# Fitting a nanobody to ribosomal protein L7Ae

The site on ribosomal protein L7Ae from Acidaminococcaceae poses a mixed chemical problem. Its helices present leucines, a phenylalanine and glycines, interspersed with long, positively charged lysines. A binder has to cover the nonpolar surface while leaving those charges access to water or a suitable partner.

Target sequence: MSEKDVAGALGLAQKAGKISSGDLGVKDALSGGKAKLLVIAADASPNTVKELKFLAEKASVPVISCMKRTELGLCIGKAPRAAVAVMDNGFAGLIMKKWNM

Starting nanobody (VHH) sequence: EVQLVESGGGLVQAGGSLRLFCAASGFTVSDYAMAWLRQAPGKRREWVALIDDGGDLAYADSVKDRFTISRDNAKNTVSLQMNSLKPEDTAIYFCARFINVDIDLWGQGTQVTVSS

Folding the sequences together gives this model.
């Protein structure tokens, strides 16, 4: 697993318009059936992790823990993010391949 | 100096196949993420298929299992094999190069028209 390769793939997904980020955006993507993968920052608070994992489990959305909040935000051109949702199966598959390496 | 030139577009009946080619000059395609995007009249440009610099692939859901992106490093080209074409695939298809996560270079596009 390379965090650099995951960050690169997230950046490509963001350029393609397939990332939702921010607390409300991620929760809406999970509950609305649009999320295909959830990425949670390694330094997200325990309460955030618990809540988002619960929502992802309900939606049958896989979850990975990768990068700090600052890095996760930076790779998609945003302020620090506790989590991002990937809204495209193609990019979700690419990101998972990088993460499982 | 650096350039992308798309070719292989045309008119085809639904259910048919086409293969698009993207010839690159002035740089090596395997050093970059390369993608095909498309734009139908009056619609926003959308991504279709991507091959990253590590050779890993991604496809939009609308084309998965019908389209195949590939790279020929000896010819310095990227190709898009399009099978089981549908009228909804009608668009101008563009080849693009990414630097980091931004598209910095586009081709002129090649028209694909799928008749019903």
């Amino acid at each position: 697993m390379s965090e650099k390769d995951v960050a690169g793939a997230l950046g490509l997904a963001q350029k393609a318009g397939k990332i939702s980020s921010g607390d409300l955006g991620v929760k809406d993507a999970l509950s609305g059936g649009k999320a295909k993968l959830l990425v949670i920052a390694a330094d997200a608070s325990p309460n955030t992790v618990k809540e988002l994992k619960f929502l992802a489990e309900k939606a049958s959305v896989p979850v990975i823990s990768c990068m700090k909040r600052t890095e996760l935000g930076l790779c998609i051109g945003k302020a620090p993010r506790a989590a991002v949702a990937v809204m495209d199966n193609g990019f979700a598959g690419l990101i998972m391949k990088k993460w499982n390496m | 100096e650096v350039q992308l030139v798309e070719s292989g577009g045309g008119l085809v009946q639904a259910g048919g196949s086409l293969r698009l080619f993207c010839a690159a000059s002035g740089f090596t395609v395997s050093d970059y993420a390369m993608a095909w995007l498309r734009q139908a009249p009056g619609k926003r440009r959308e991504w279709v298929a991507l091959i990253d610099d590590g050779g890993d692939l991604a496809y939009a859901d609308s084309v998965k299992d019908r389209f195949t992106i590939s790279r020929d490093n000896a010819k310095n080209t990227v190709s898009l094999q399009m099978n089981s074409l549908k009228p909804e695939d009608t668009a101008i298809y563009f080849c693009a190069r990414f630097i980091n996560v931004d598209i910095d270079l586009w081709g002129q596009g090649t028209q694909v028209t799928v008749s019903s």

All structures and binding changes here are computed, not measured. Residues are numbered sequentially along each chain, without an antibody numbering scheme.

At the start, binder residues A33, L50 and F98 gather around target L12, while F98 and I103 lie against target K15. Binder W47 covers target A16, D88, G90 and F91, and binder D52 and D56 pair with target lysines. Each mutant is made from the parent, meaning the best design so far, and compared with it.

## 1. N to G at position 100

The N to G variant is predicted to be about as able to bind as the parent, which is retained. This CDR3 asparagine only grazes target L12, and glycine does the same. The amide side chain therefore seems to add little to the interface.

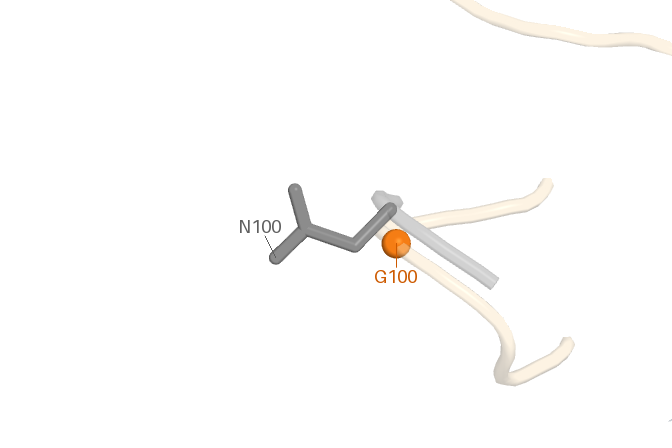
N to G at position 100, with no target residue near enough to draw; close-ups show old side chains in gray, new ones in orange and target residues in blue. Here and below, any dashes link polar atoms that lie close in one sampled model; a bond that most other predictions lack is treated as absent in the text.

## 2. D to Y at position 52

With D changed to Y, predicted affinity decreases sharply, and the parent stays. In CDR2, D52 forms a salt bridge with target K98, whereas the mutant cannot be placed reliably on the target. Tyrosine both removes the negative charge and adds a bulky ring, and either could be responsible.

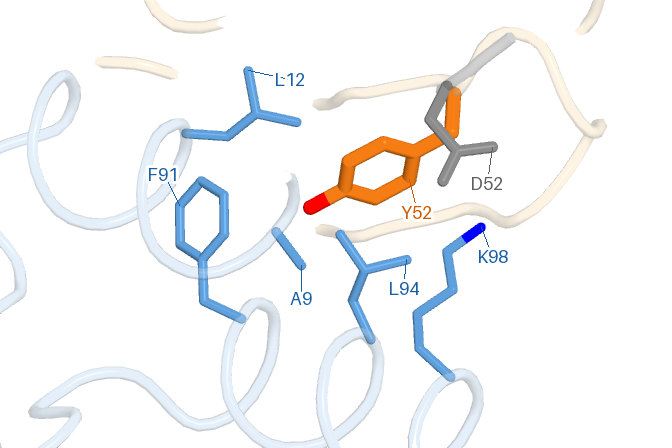
D to Y at position 52, laid onto the parent's pose, with target A9, L12, F91, L94 and K98.

## 3. L to G at position 50

The binder is modified from L to G, and its computed affinity falls steeply. The CDR2 leucine rests against target L12, and without it no convincing bound arrangement emerges. Glycine probably leaves a hollow where nonpolar side chains met, and may also loosen the backbone. L50 is kept.

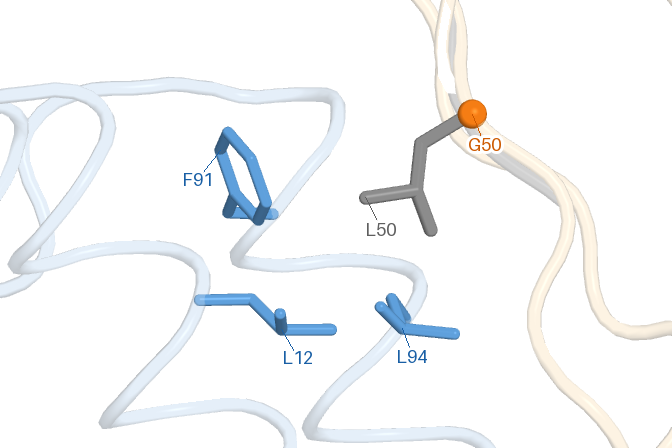
L to G at position 50, overlaid on the parent's pose, with target L12, F91 and L94.

## 4. F to H at position 98

The F to H mutation is predicted to enhance affinity, and this mutant becomes the parent. In CDR3, histidine lies against target L12 and K15, as phenylalanine does. A smaller, more polar ring may suit this boundary between a leucine and a lysine.

Elsewhere, binder W47 loses its hydrogen bond to target D88, and binder D61 comes close to that same negatively charged residue. Neither shift looks favorable, so the contacts do not fully explain the gain.

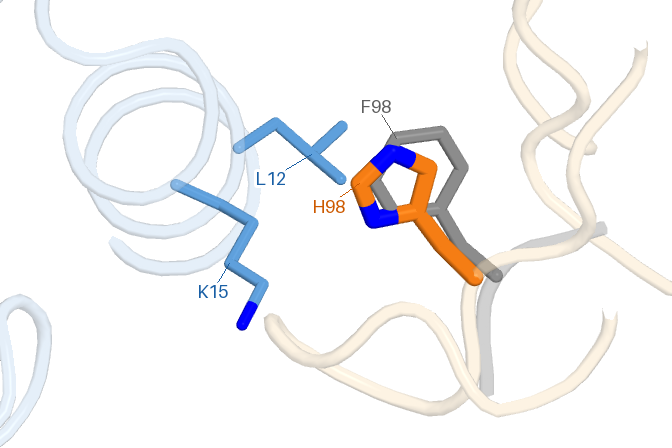
F to H at position 98, with target L12 and K15.

## 5. A to Q at position 33

Following the A to Q mutation, the complex is expected to be far less stable, so the parent stands. This CDR1 alanine sits against target L12, and the glutamine mutant has no dependable binding geometry. A long, polar side chain plausibly fits badly in a close nonpolar contact.

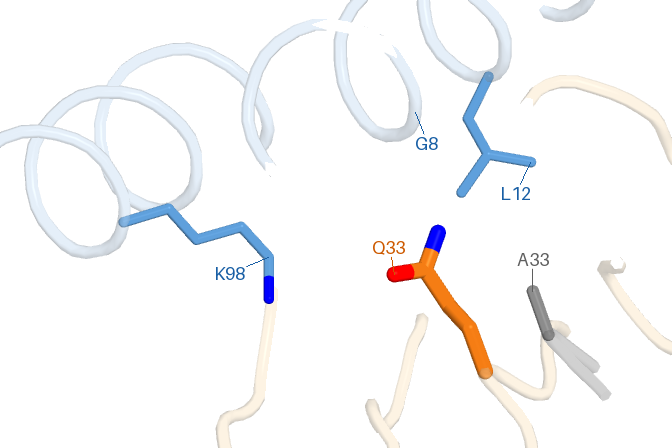
A to Q at position 33, with target G8, L12 and K98.

## 6. I to L at position 103

The I to L variant's predicted affinity decreases, and isoleucine stays. In CDR3, I103 packs against target K15, which leucine hardly reaches. Lysine's hydrocarbon stem is a useful packing surface, and moving a methyl branch appears enough to weaken that fit. Binder D61 also loses its close approach to target D88, but easing this repulsion does not rescue the mutant.

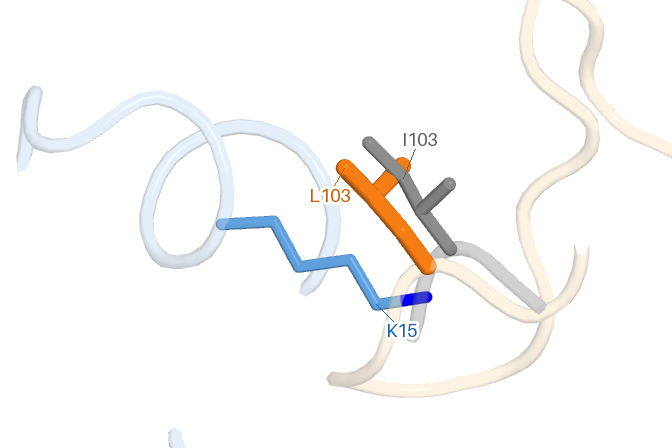
I to L at position 103, with target K15.

## 7. A to G at position 58

The A to G variant is predicted to be much less able to bind and is set aside. In CDR2, A58 rests on target G90, while the mutant finds no well-defined placement. Because the target's glycine has no side chain, the alanine methyl probably fills the space above the helix backbone.

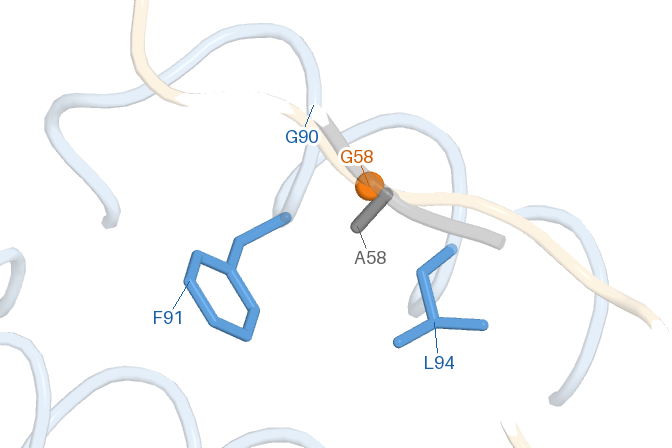
A to G at position 58, with target G90, F91 and L94.

## 8. A to I at position 58

After the A to I mutation, modelled affinity decreases greatly relative to the parent, which is kept. Alanine's contact with target G90 gives way to an uncertain complex. Isoleucine branches right beside the backbone and may hold the proteins apart where they need to approach closely.

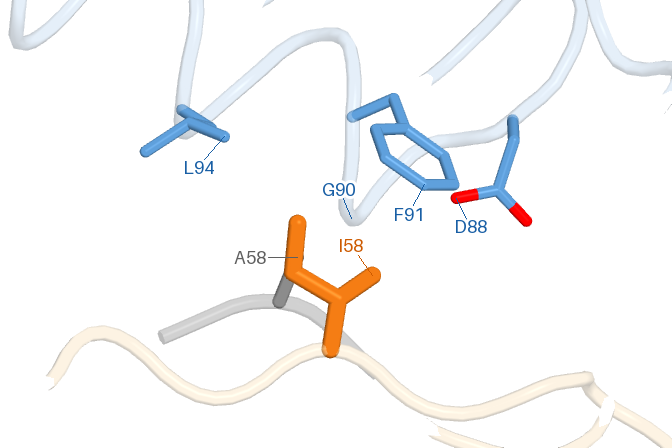
A to I at position 58, with target D88, G90, F91 and L94.

## 9. A to L at position 58

Changing A to L makes predicted affinity fall sharply, and A58 remains. Leucine branches farther out than isoleucine, yet it too gives no trustworthy fit over target G90. Taken together, the glycine, isoleucine and leucine mutants suggest a space that needs a methyl group and has little room for more.

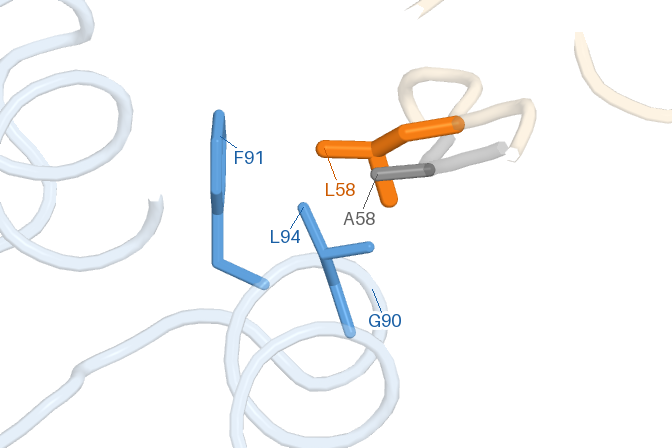
A to L at position 58, with target G90, F91 and L94.

## 10. D to V at position 102

The D to V mutation is computed to be strongly affinity-reducing and is dropped. In CDR3, D102 only brushes target K15, yet with valine the binding mode becomes uncertain. So light a contact does not explain the loss. Aspartate may support the loop's shape or supply favorable charge near the lysine.

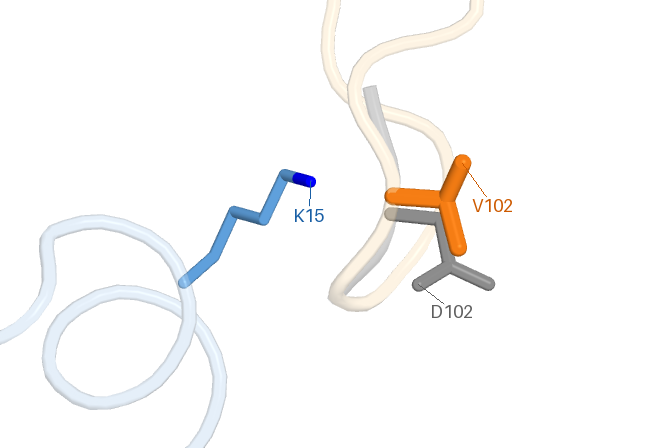
D to V at position 102, with target K15.

## 11. D to S at position 56

Following the D to S mutation, the modelled complex is much less stable, and the parent is unchanged. In CDR2, D56 packs against target L94 and K97 and forms salt bridges with K97 and K98. The serine mutant has no reliable bound structure. Serine is polar but short and neutral, which suggests that polarity alone cannot satisfy these lysines.

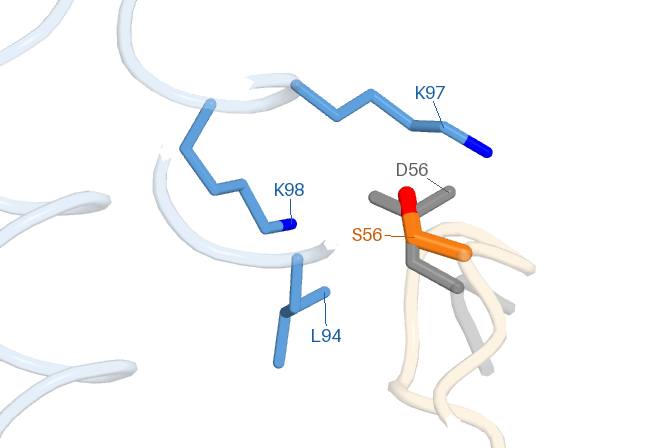
D to S at position 56, with target L94, K97 and K98.

## 12. D to I at position 102

The D to I variant's expected affinity decreases steeply, so aspartate stays. The parent's glancing contact with target K15 is replaced by a complex that cannot be modelled with confidence. This echoes valine and suggests that branched, nonpolar residues suit this part of CDR3 poorly.

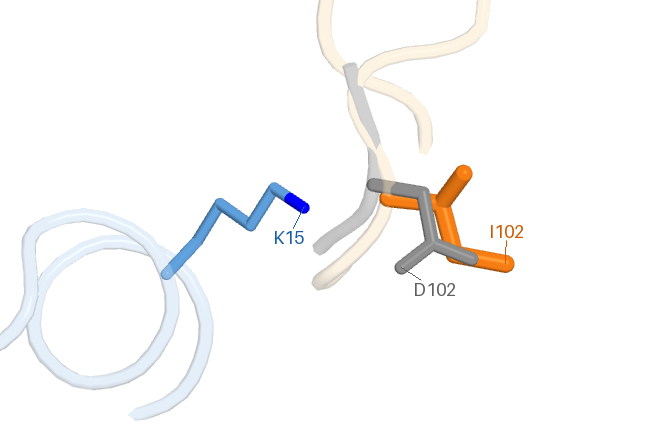
D to I at position 102, with target K15.

## 13. L to K at position 57

The L to K variant is predicted to be less able to bind and is not carried forward. The CDR2 leucine skims target L94, whereas lysine makes no consistent contact. Little packing is lost, so the cost may come from adding positive charge beside binder D56 and the target lysines it engages.

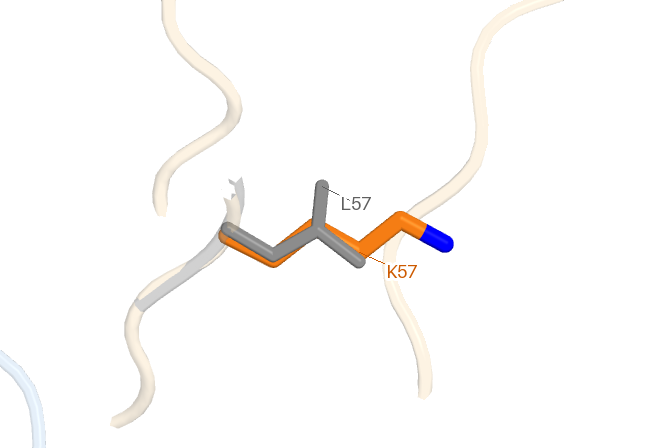
L to K at position 57, with no target residue close enough to show.

## 14. D to L at position 56, Y to F at position 59, D to L at position 102

With these three mutations together, predicted affinity drops far below the parent's, and none is kept. In the parent, D56 bridges target K97 and K98, Y59 in CDR2 lightly touches target D88 and G90, and D102 grazes target K15. The mutant has no credible docked arrangement.

Other replacements of either aspartate are damaging alone, making those positions the likely causes. The effect of removing the tyrosine hydroxyl cannot be separated out.

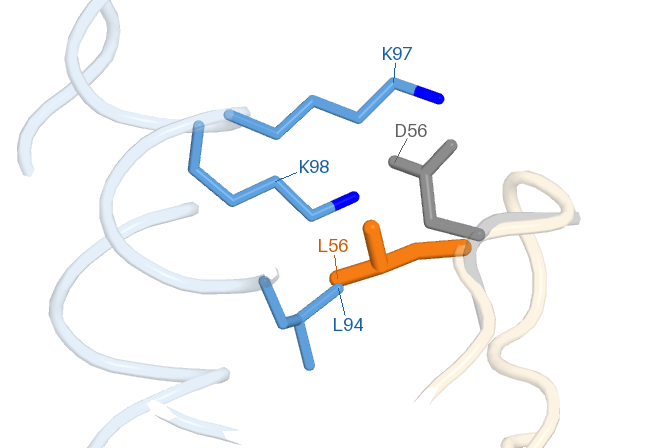
D to L at position 56, laid onto the parent's pose, with target L94, K97 and K98.

## 15. V to S at position 101

The binder is changed from V to S, and its predicted affinity rises, giving a new parent that also carries H98. Both residues at this CDR3 position sit against target G11, so the contacts reveal no clear cause. Serine may fit more easily against the helix backbone, or be better hydrated where it is exposed.

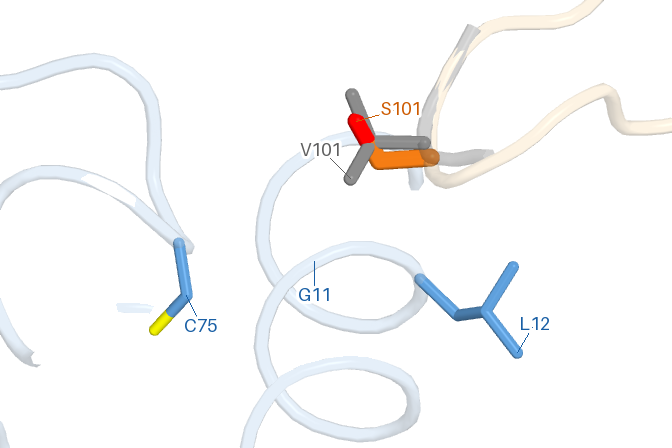
V to S at position 101, with target G11, L12 and C75.

## 16. A to P at position 33, L to I at position 57, I to K at position 99

This combination is predicted to enhance affinity, and all three mutations pass into the parent. P33 keeps alanine's contact with target L12. I57 gives up leucine's faint touch on target L94, and position 99 in CDR3 has no persistent target contact before or after.

Proline is compact and nonpolar, unlike glutamine, and might stiffen CDR1, while lysine might suit a water-facing position. No mutant isolates these changes, so the gain belongs to the set.

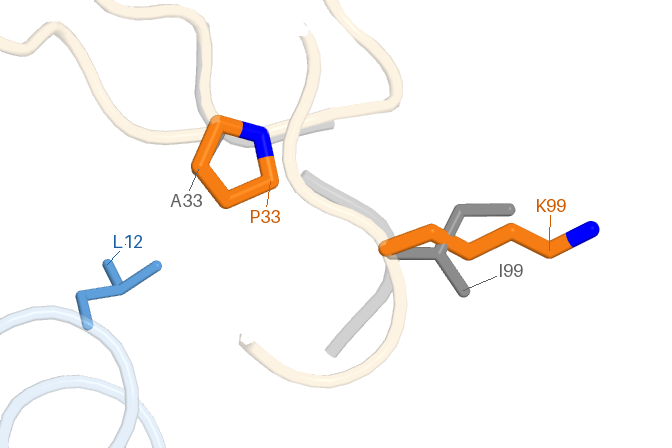
A to P at position 33 and I to K at position 99, with target L12.

## 17. D to E at position 102

Following the D to E mutation, the complex is predicted to be less stable, and D102 is retained. Glutamate forms a salt bridge with target K15, which aspartate scarcely touches, and binder D61 no longer sits close to the like charge of target D88.

Both changes look helpful, so the contacts do not account for the loss. Considered alongside the nonpolar replacements, this suggests that aspartate's short length matters as well as its charge.

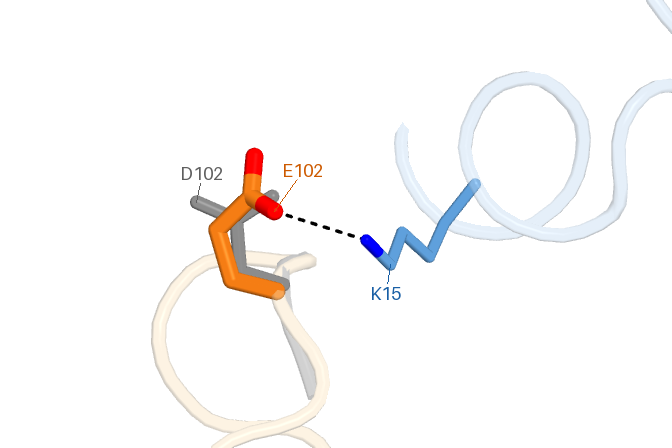
D to E at position 102, with target K15.

## 18. Y to I at position 59

The Y to I variant's computed affinity increases, and it becomes the parent. Like tyrosine, isoleucine only brushes target D88 and G90, but its neighbors shift. Binder W47 gains packing against target K18, and binder A58 against target F91 and L94, while binder D56 loses its packing on L94. Removing the large ring may let the surrounding surface settle more closely onto the target.

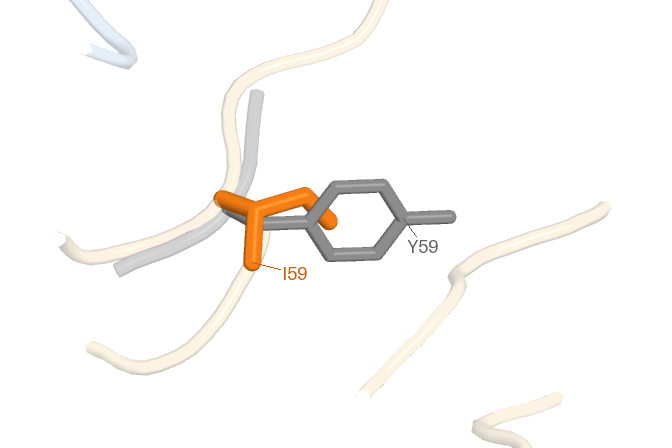
Y to I at position 59, with no target residue near enough to draw.

## What this target wants from a binder

The best design is mutant 18, which differs from the start by carrying P33, I57, I59, H98, K99 and S101. It is predicted to bind far better than the starting nanobody, and its interface is modelled with confidence.

Final sequence: EVQLVESGGGLVQAGGSLRLFCAASGFTVSDYPMAWLRQAPGKRREWVALIDDGGDIAIADSVKDRFTISRDNAKNTVSLQMNSLKPEDTAIYFCARHKNSDIDLWGQGTQVTVSS

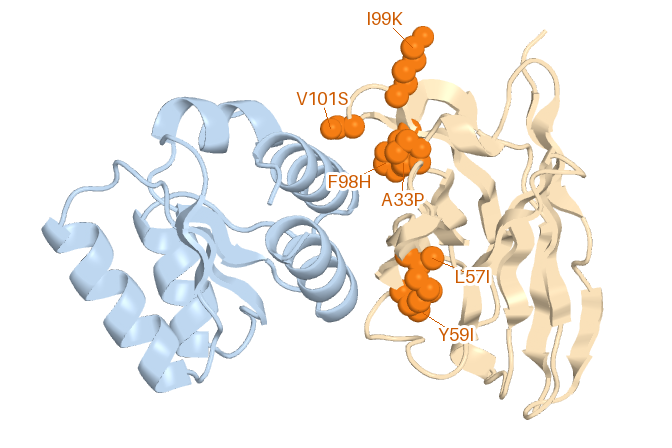
The whole final complex, with the target in pale blue, the binder in pale orange and side chains that differ from the start as orange spheres.

The predictions favor closely fitted packing. Binder P33, L50 and H98 surround target L12, while H98 and I103 lie along target K15. Small residues face the target's glycines, with binder A58 over G90 and S101 against G11. In the binder's framework, W47 covers target A16, K18, D88 and F91, and D61 hydrogen-bonds with target D88 and N89, although neither framework position is tested by mutation.

The predictions also favor aspartates at binder positions 52 and 56, opposite the target's K97 and K98 patch. Aspartate at 102 and isoleucine at 59 are preferred despite making little direct contact.

They argue against neutralizing those aspartates, lengthening 102, removing the side chain at 50, or making 58 either glycine or a large branched residue. Glutamine at 33, lysine at 57 and leucine at 103 are also disfavored. On this surface, a new salt bridge or a larger nonpolar side chain is no guarantee of better predicted binding.